Engineer: The target is bacterial integration host factor subunit beta.

Target sequence: MTKADIVDRVAEGTGLTKIETEAVIEGFISTVISMLKEGYGIEIRGFGSFRVKKKKPRIARNPKTGQQVYVPEHYVPTFKFSKDFKQIVDKGMKLGKPAEKSVE

Starting minibinder: GKKIKDLDLKKFFGLAIAILKVARGSLSESEVAKELKKAAEDEALGRVMAHFLEHLVKKYPNNERLKRLHKEILEAVAEAERRRRAAQ

Analyst: Every structure and outcome here comes from computation rather than measurement.

Engineer: How does the binder fare with D6S, L9M and A16G together?

Analyst: Predicted binding is reduced, so the starting design remains the incumbent. Ser6 loses the hydrogen bond that Asp6 makes to the backbone of target Arg45, and Gly16 only grazes target Val24, where alanine rests against it. Met9 keeps the contacts with target Phe28 and Ile44. Glycine may also loosen the binder's first helix, but the three effects cannot be separated.

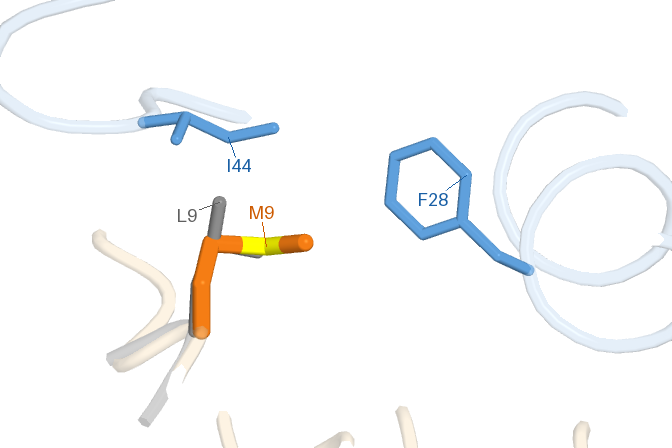
L9M beside target Phe28 and Ile44, with the old side chain gray, the new one orange and target residues blue. These views use one predicted model apiece and draw its polar contacts as dashes; the description keeps to bonds found in a majority of the models.

Engineer: What does F13G do?

Analyst: It is predicted to weaken binding and is dropped. Phe13, in the binder's first helix, lies against target Val24 and Phe28, whereas glycine makes no lasting contact. Binder Leu9 also loses touch with Phe28. Removing the ring probably leaves this hydrophobic patch poorly covered.

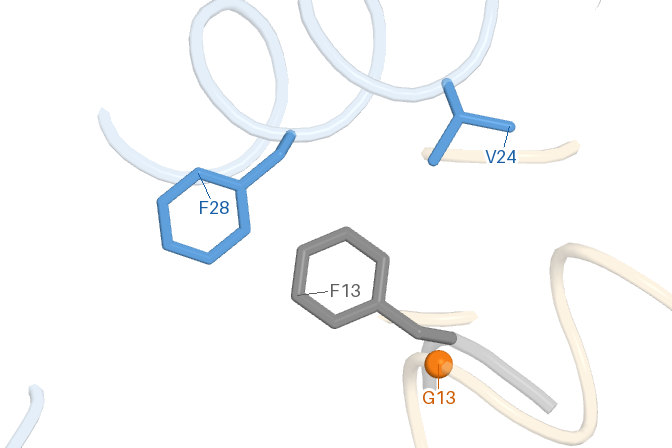
F13G with target Val24 and Phe28.

Engineer: And L20M, further along that helix?

Analyst: Predicted binding is improved, and this variant becomes the incumbent. Met20 keeps leucine's contacts with target Glu20 and Val24 and also reaches target Leu16. Its longer, unbranched side chain may follow this surface more closely. Elsewhere, binder Ile4 gains a contact with target Gly41, though that also appears in both preceding variants.

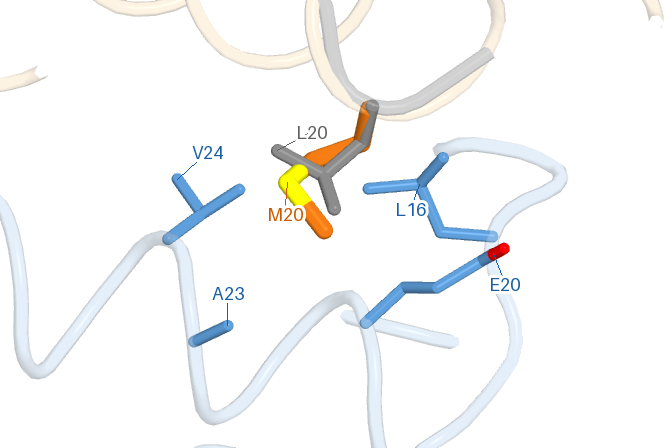
L20M with target Leu16, Glu20, Ala23 and Val24.

Engineer: What about R47S in the third helix?

Analyst: The edit is predicted to be neutral, so Arg47 stays. Arginine touches target Met35 and Tyr40 and hydrogen-bonds to the tyrosine, while serine retains only the Met35 contact. Binder Lys5 now meets Met35 too, which may compensate, or the link to Tyr40 may simply contribute little.

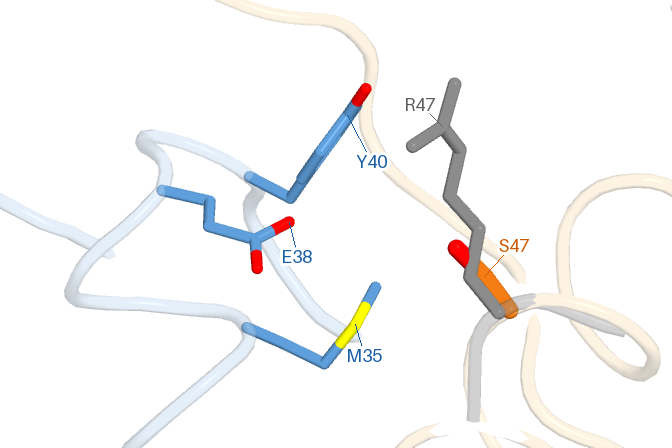
R47S with target Met35, Glu38 and Tyr40.

Engineer: How does K59R compare?

Analyst: Predicted binding is essentially unchanged, and the incumbent stands. At the end of the third helix, either residue touches target Ala23 and forms a salt bridge with target Glu26. Arginine adds a bridge to target Glu22 without evident benefit, perhaps because water competes well for such charged groups.

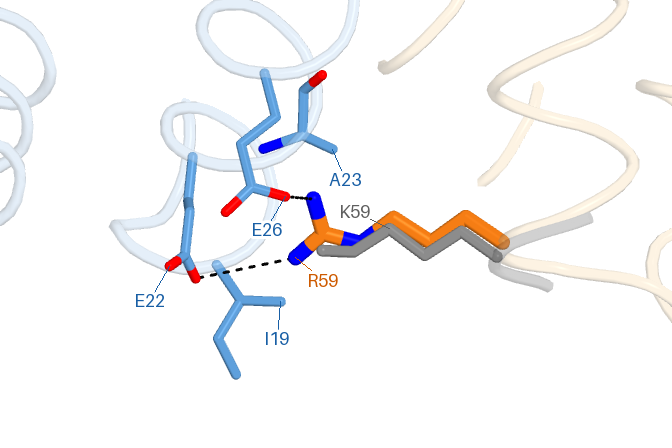
K59R with target Ile19, Glu22, Ala23 and Glu26.

Engineer: Suppose D6Y, F12Y and H51S are combined.

Analyst: That gives a poorer predicted binder, which is set aside. Tyr6 trades the incumbent's salt bridge with target Arg45 for contact with target Glu43. Tyr12 stays against target Phe28 and adds hydrogen bonds to the backbone there and at Val24. Ser51 hydrogen-bonds to target Thr31 but gives up histidine's contacts with Ser34 and Glu38. Binder Val48 and Tyr60 lose contacts as well. The new hydrogen bonds apparently fail to cover the costs, though no single edit can be blamed.

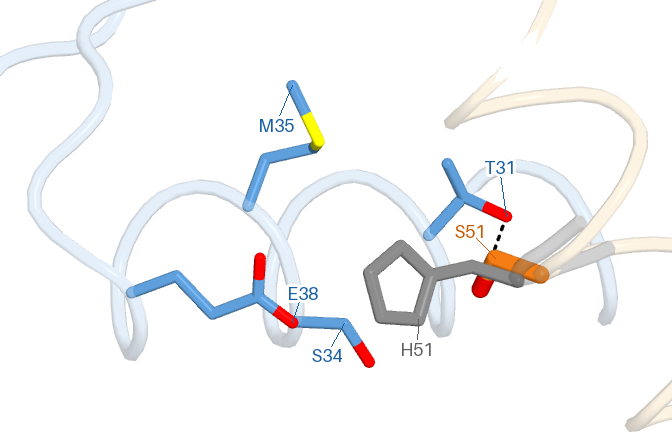
H51S with target Thr31, Ser34, Met35 and Glu38.

Engineer: What happens with I4V, in the binder's strand?

Analyst: It leaves predicted binding about the same, so Ile4 is retained. Isoleucine contacts target Gly41 and Arg51, while the shorter valine contacts Gly41 and Tyr40, and binder Lys5 loses its own contact with that tyrosine. This looks like an even exchange.

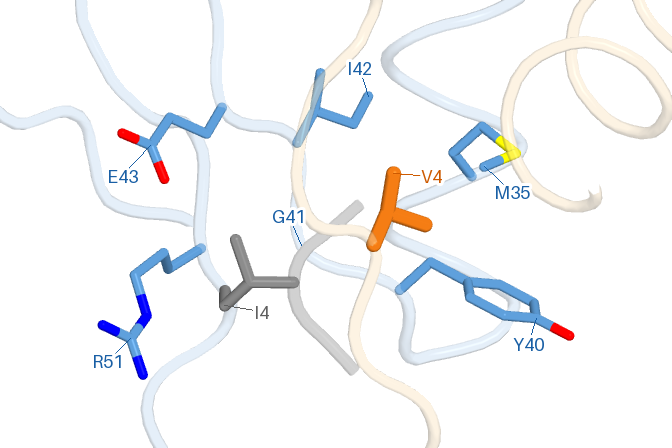
I4V with target Tyr40, Gly41, Arg51 and nearby residues.

Engineer: And H51Y?

Analyst: This is predicted to be neutral and is not carried forward. In the third helix, Tyr51 keeps the contacts with target Thr31 and Ser34 and loses histidine's hydrogen bond to target Glu38. Both it and binder Lys5 gain contact with target Met35, so nonpolar packing may offset the missing bond.

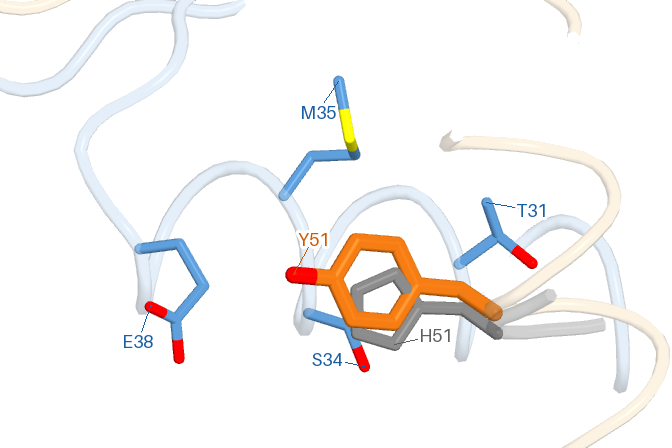
H51Y with target Thr31, Ser34, Met35 and Glu38.

Engineer: What about a smaller residue there, with H51T?

Analyst: Again predicted binding is unchanged, and His51 stays. Threonine sits against target Thr31 and Met35, giving up Ser34 and Glu38. The binder's N-terminal contacts also rearrange: Lys2 gains a backbone hydrogen bond to target Gly41, and Ile4 shifts to target Met35 and Tyr40. Both single edits at position 51 suggest that the Glu38 bond is replaceable.

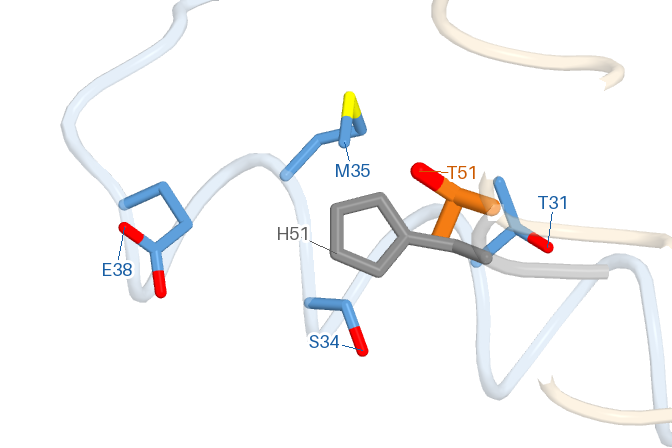
H51T with target Thr31, Ser34, Met35 and Glu38.

Engineer: How do G1Q, K3G and V48A fare together?

Analyst: They are predicted to strengthen binding, and all three enter the incumbent. Position 1 has no stable target contact before or after, Gly3 preserves the backbone hydrogen bond to target Gly41, and Ala48 only brushes target Thr31 and Met35, where valine makes fuller contact. Elsewhere, binder Ile4 reaches target Glu43, the binder's own Glu43 hydrogen-bonds to target Tyr40, and binder Arg47 leaves Met35. Smaller side chains may let the binder settle differently, but the contacts give no clear explanation.

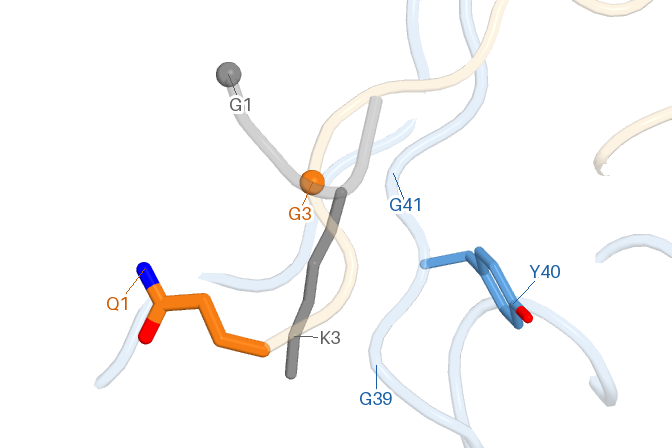
K3G and G1Q with target Gly39, Tyr40 and Gly41.

Engineer: What is the effect of H55F?

Analyst: The prediction is neutral, so the incumbent keeps His55. Either ring extends from the third helix to lie over target Glu26, Gly27 and Ser30. Histidine's polar nitrogens seem to offer no special advantage here.

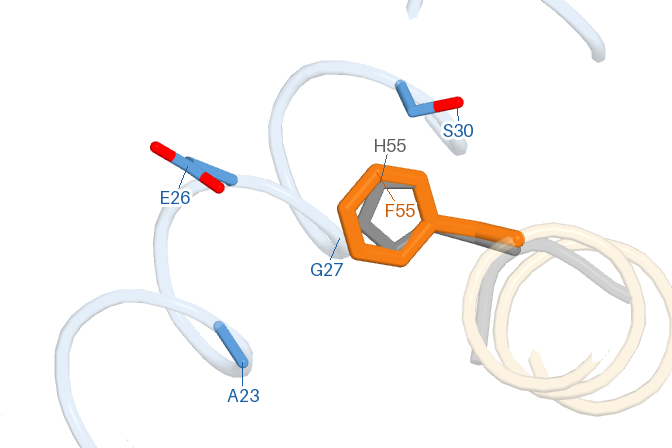
H55F with target Ala23, Glu26, Gly27 and Ser30.

Engineer: And K5L, back in the strand?

Analyst: This is a better predicted binder and becomes the incumbent. Like lysine, Leu5 lies against target Tyr40 and makes backbone hydrogen bonds with target Gly41 and Glu43. The contacts alone do not explain the gain, since some disappear elsewhere, including the salt bridge from binder Asp6 to target Arg45. Plausibly, leucine offers the tyrosine ring a better nonpolar partner, with no charge to keep solvated.

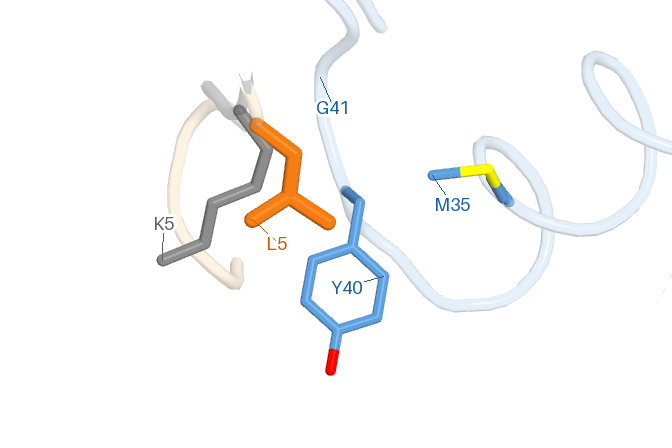
K5L with target Met35, Tyr40 and Gly41.

Engineer: What does F12D do?

Analyst: It is predicted to be deleterious, and Phe12 stays. The ring reaches from the first helix to target Phe28, while aspartate finds no consistent partner. Contacts around the binder's strand shift too, with Leu5 moving from target Tyr40 to Ile42. A short, charged side chain is probably a poor match for the aromatic surface of Phe28.

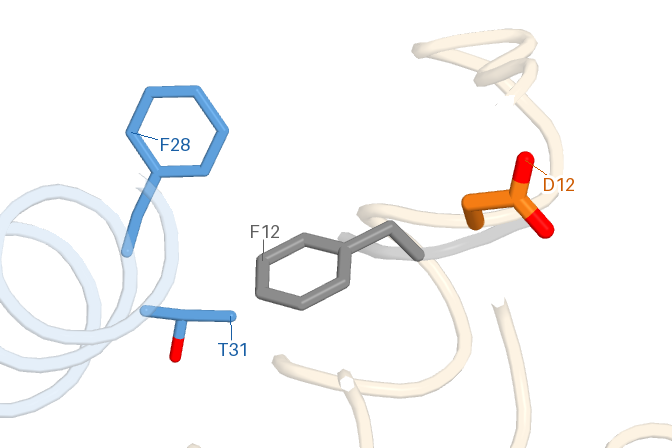
F12D with target Phe28 and Thr31.

Engineer: How about L9W, A16I and H51T?

Analyst: Predicted binding is greatly reduced, so none is adopted. Trp9 keeps target Ile44 but loses Phe28, Ile16 presses on target Val24 where alanine hardly reaches, and Thr51 retains only target Thr31. Binder Lys21, Phe52 and His55 also lose interactions. H51T alone is neutral in an earlier incumbent, so suspicion falls on the bulkier residues in the first helix, which may push the surfaces apart. Neither is tested alone.

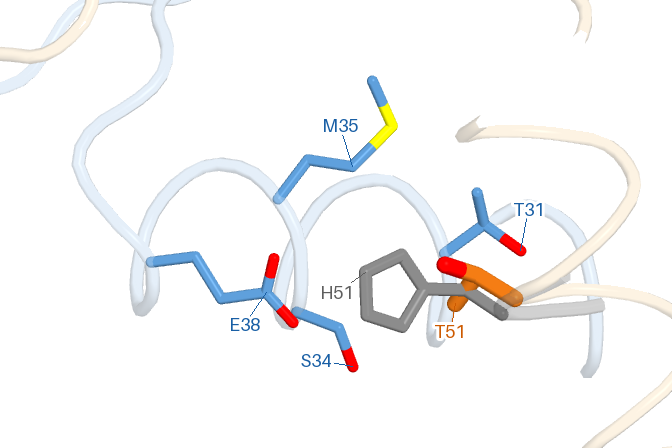
H51T with target Thr31, Ser34, Met35 and Glu38.

Engineer: What comes of Q1G, D6S and H55Y?

Analyst: Together they leave predicted binding unchanged, and the incumbent holds. Position 1 skims target Gly39 either way, Ser6 makes less contact with target Glu43 than aspartate does, and Tyr55 keeps histidine's contacts while adding a hydrogen bond to target Glu26. These positions may be tolerant, or small gains and losses may cancel.

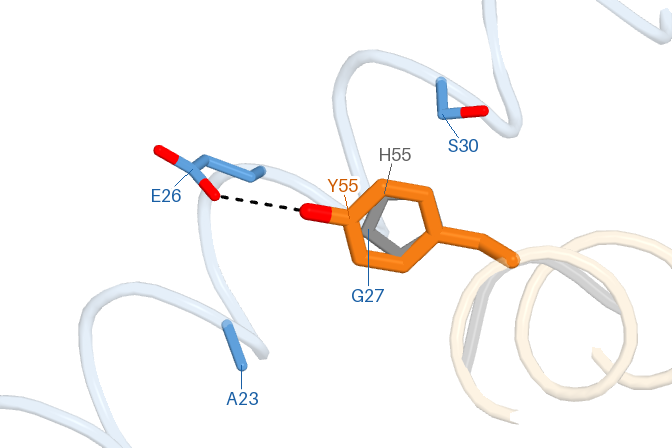
H55Y with target Ala23, Glu26, Gly27 and Ser30.

Engineer: And K2A, I4E and A16L?

Analyst: This variant is a far poorer predicted binder and is discarded. Ala2 preserves lysine's contacts with target Gly39 and Tyr40. Glu4 forms a salt bridge with target Arg51, which isoleucine simply touches, but it also sits near the negative charge of target Glu43. Leu16 makes fuller contact with target Val24 than alanine. Repulsion at position 4, crowding at position 16, or both could be responsible. Both large losses so far include a bigger residue at 16, which hints at limited room.

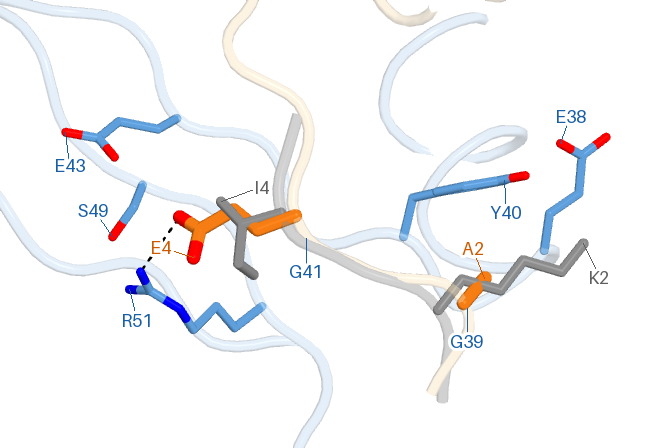
I4E and K2A with target Gly39, Tyr40, Gly41, Glu43, Arg51 and their neighbors.

Engineer: What about A44G, H55N and K59M, all in the third helix?

Analyst: The set is predicted to be neutral and is not kept. Gly44, like alanine, scarcely meets target Met35. Asn55 loses target Glu26 and only brushes Gly27 and Ser30, while Met59 keeps target Ala23 but cannot form the Glu26 salt bridge. Binder Ala16 gains firmer contact with target Val24. Unless that compensates, the interactions around Glu26 appear to matter little.

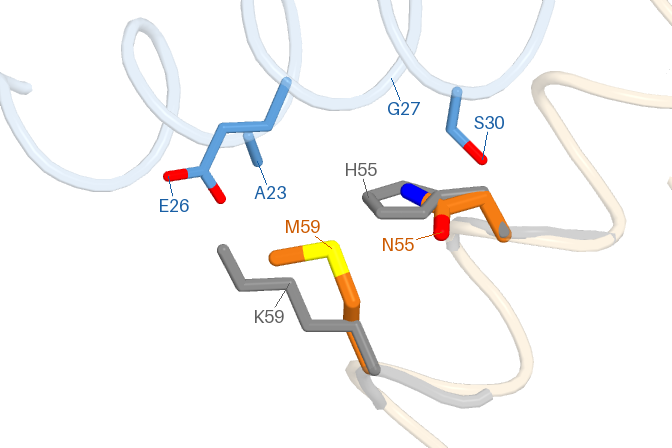
H55N and K59M with target Ala23, Glu26, Gly27 and Ser30.

Engineer: How do G3P, L5H and R47K compare with the incumbent?

Analyst: They are predicted to weaken binding, so the incumbent remains. Pro3 loses the backbone hydrogen bond to target Gly41, possibly because proline lacks an amide hydrogen and restricts the chain. His5 keeps leucine's backbone pairing and its contact with target Tyr40, but is more polar. Lys47 preserves arginine's interactions with that tyrosine. Proline is a plausible cause, although the edits are not isolated.

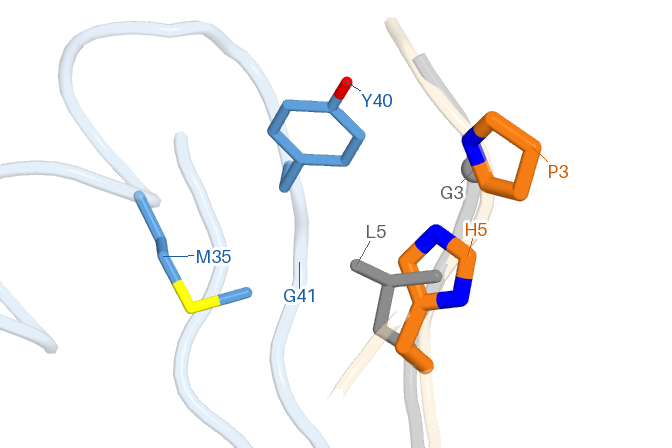
L5H and G3P with target Met35, Tyr40 and Gly41.

Engineer: Which design ranks highest overall?

Analyst: The incumbent carrying G1Q, K3G, K5L, L20M and V48A. It is a far better predicted binder than the start, and its interface is modelled with confidence.

Final sequence: QKGILDLDLKKFFGLAIAIMKVARGSLSESEVAKELKKAAEDEALGRAMAHFLEHLVKKYPNNERLKRLHKEILEAVAEAERRRRAAQ

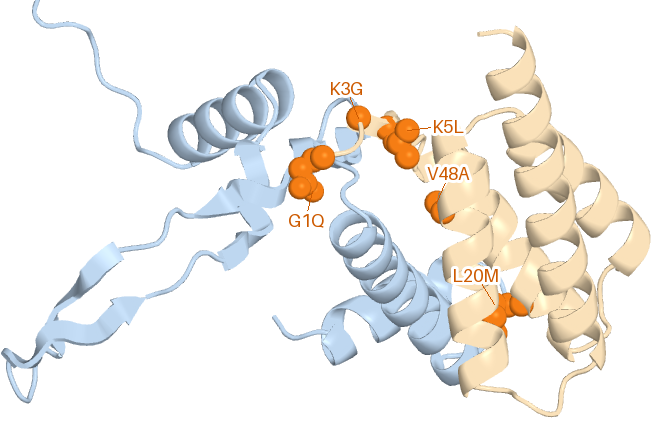
The whole final complex, with the target pale blue, the binder pale orange and side chains that differ from the start as orange spheres.

Engineer: What does this target want from a binder?

Analyst: The predictions favor a hydrophobic face on the binder's first helix. Phe12 and Phe13 cover target Phe28, with Leu9 alongside, and Phe13 also meets target Val24. Methionine is preferred to leucine at position 20, where it extends to target Leu16. Alanine looks safest at binder position 16, since variants with glycine, isoleucine or leucine all rank lower, though each carries other edits. Binder Ile17, Lys21 and Arg24 contact the target's loop from Thr14 to Leu16, but their importance is untested.

They also favor an N-terminal stretch whose backbone pairs with target Gly39, Gly41 and Glu43, with isoleucine or valine at binder position 4 and leucine at 5 against target Tyr40. The third helix is more permissive: positions 47, 51, 55 and 59 accept several side chains, and extra polar bonds at 55 or 59 bring no evident predicted gain.

The clearest things to avoid are replacing Phe12 with an acid and stripping Phe13 to glycine. With less certainty, the predictions also disfavor added bulk at binder positions 9 and 16, a negative charge at 4 beside target Glu43, and proline at 3, where the backbone pairs with the target.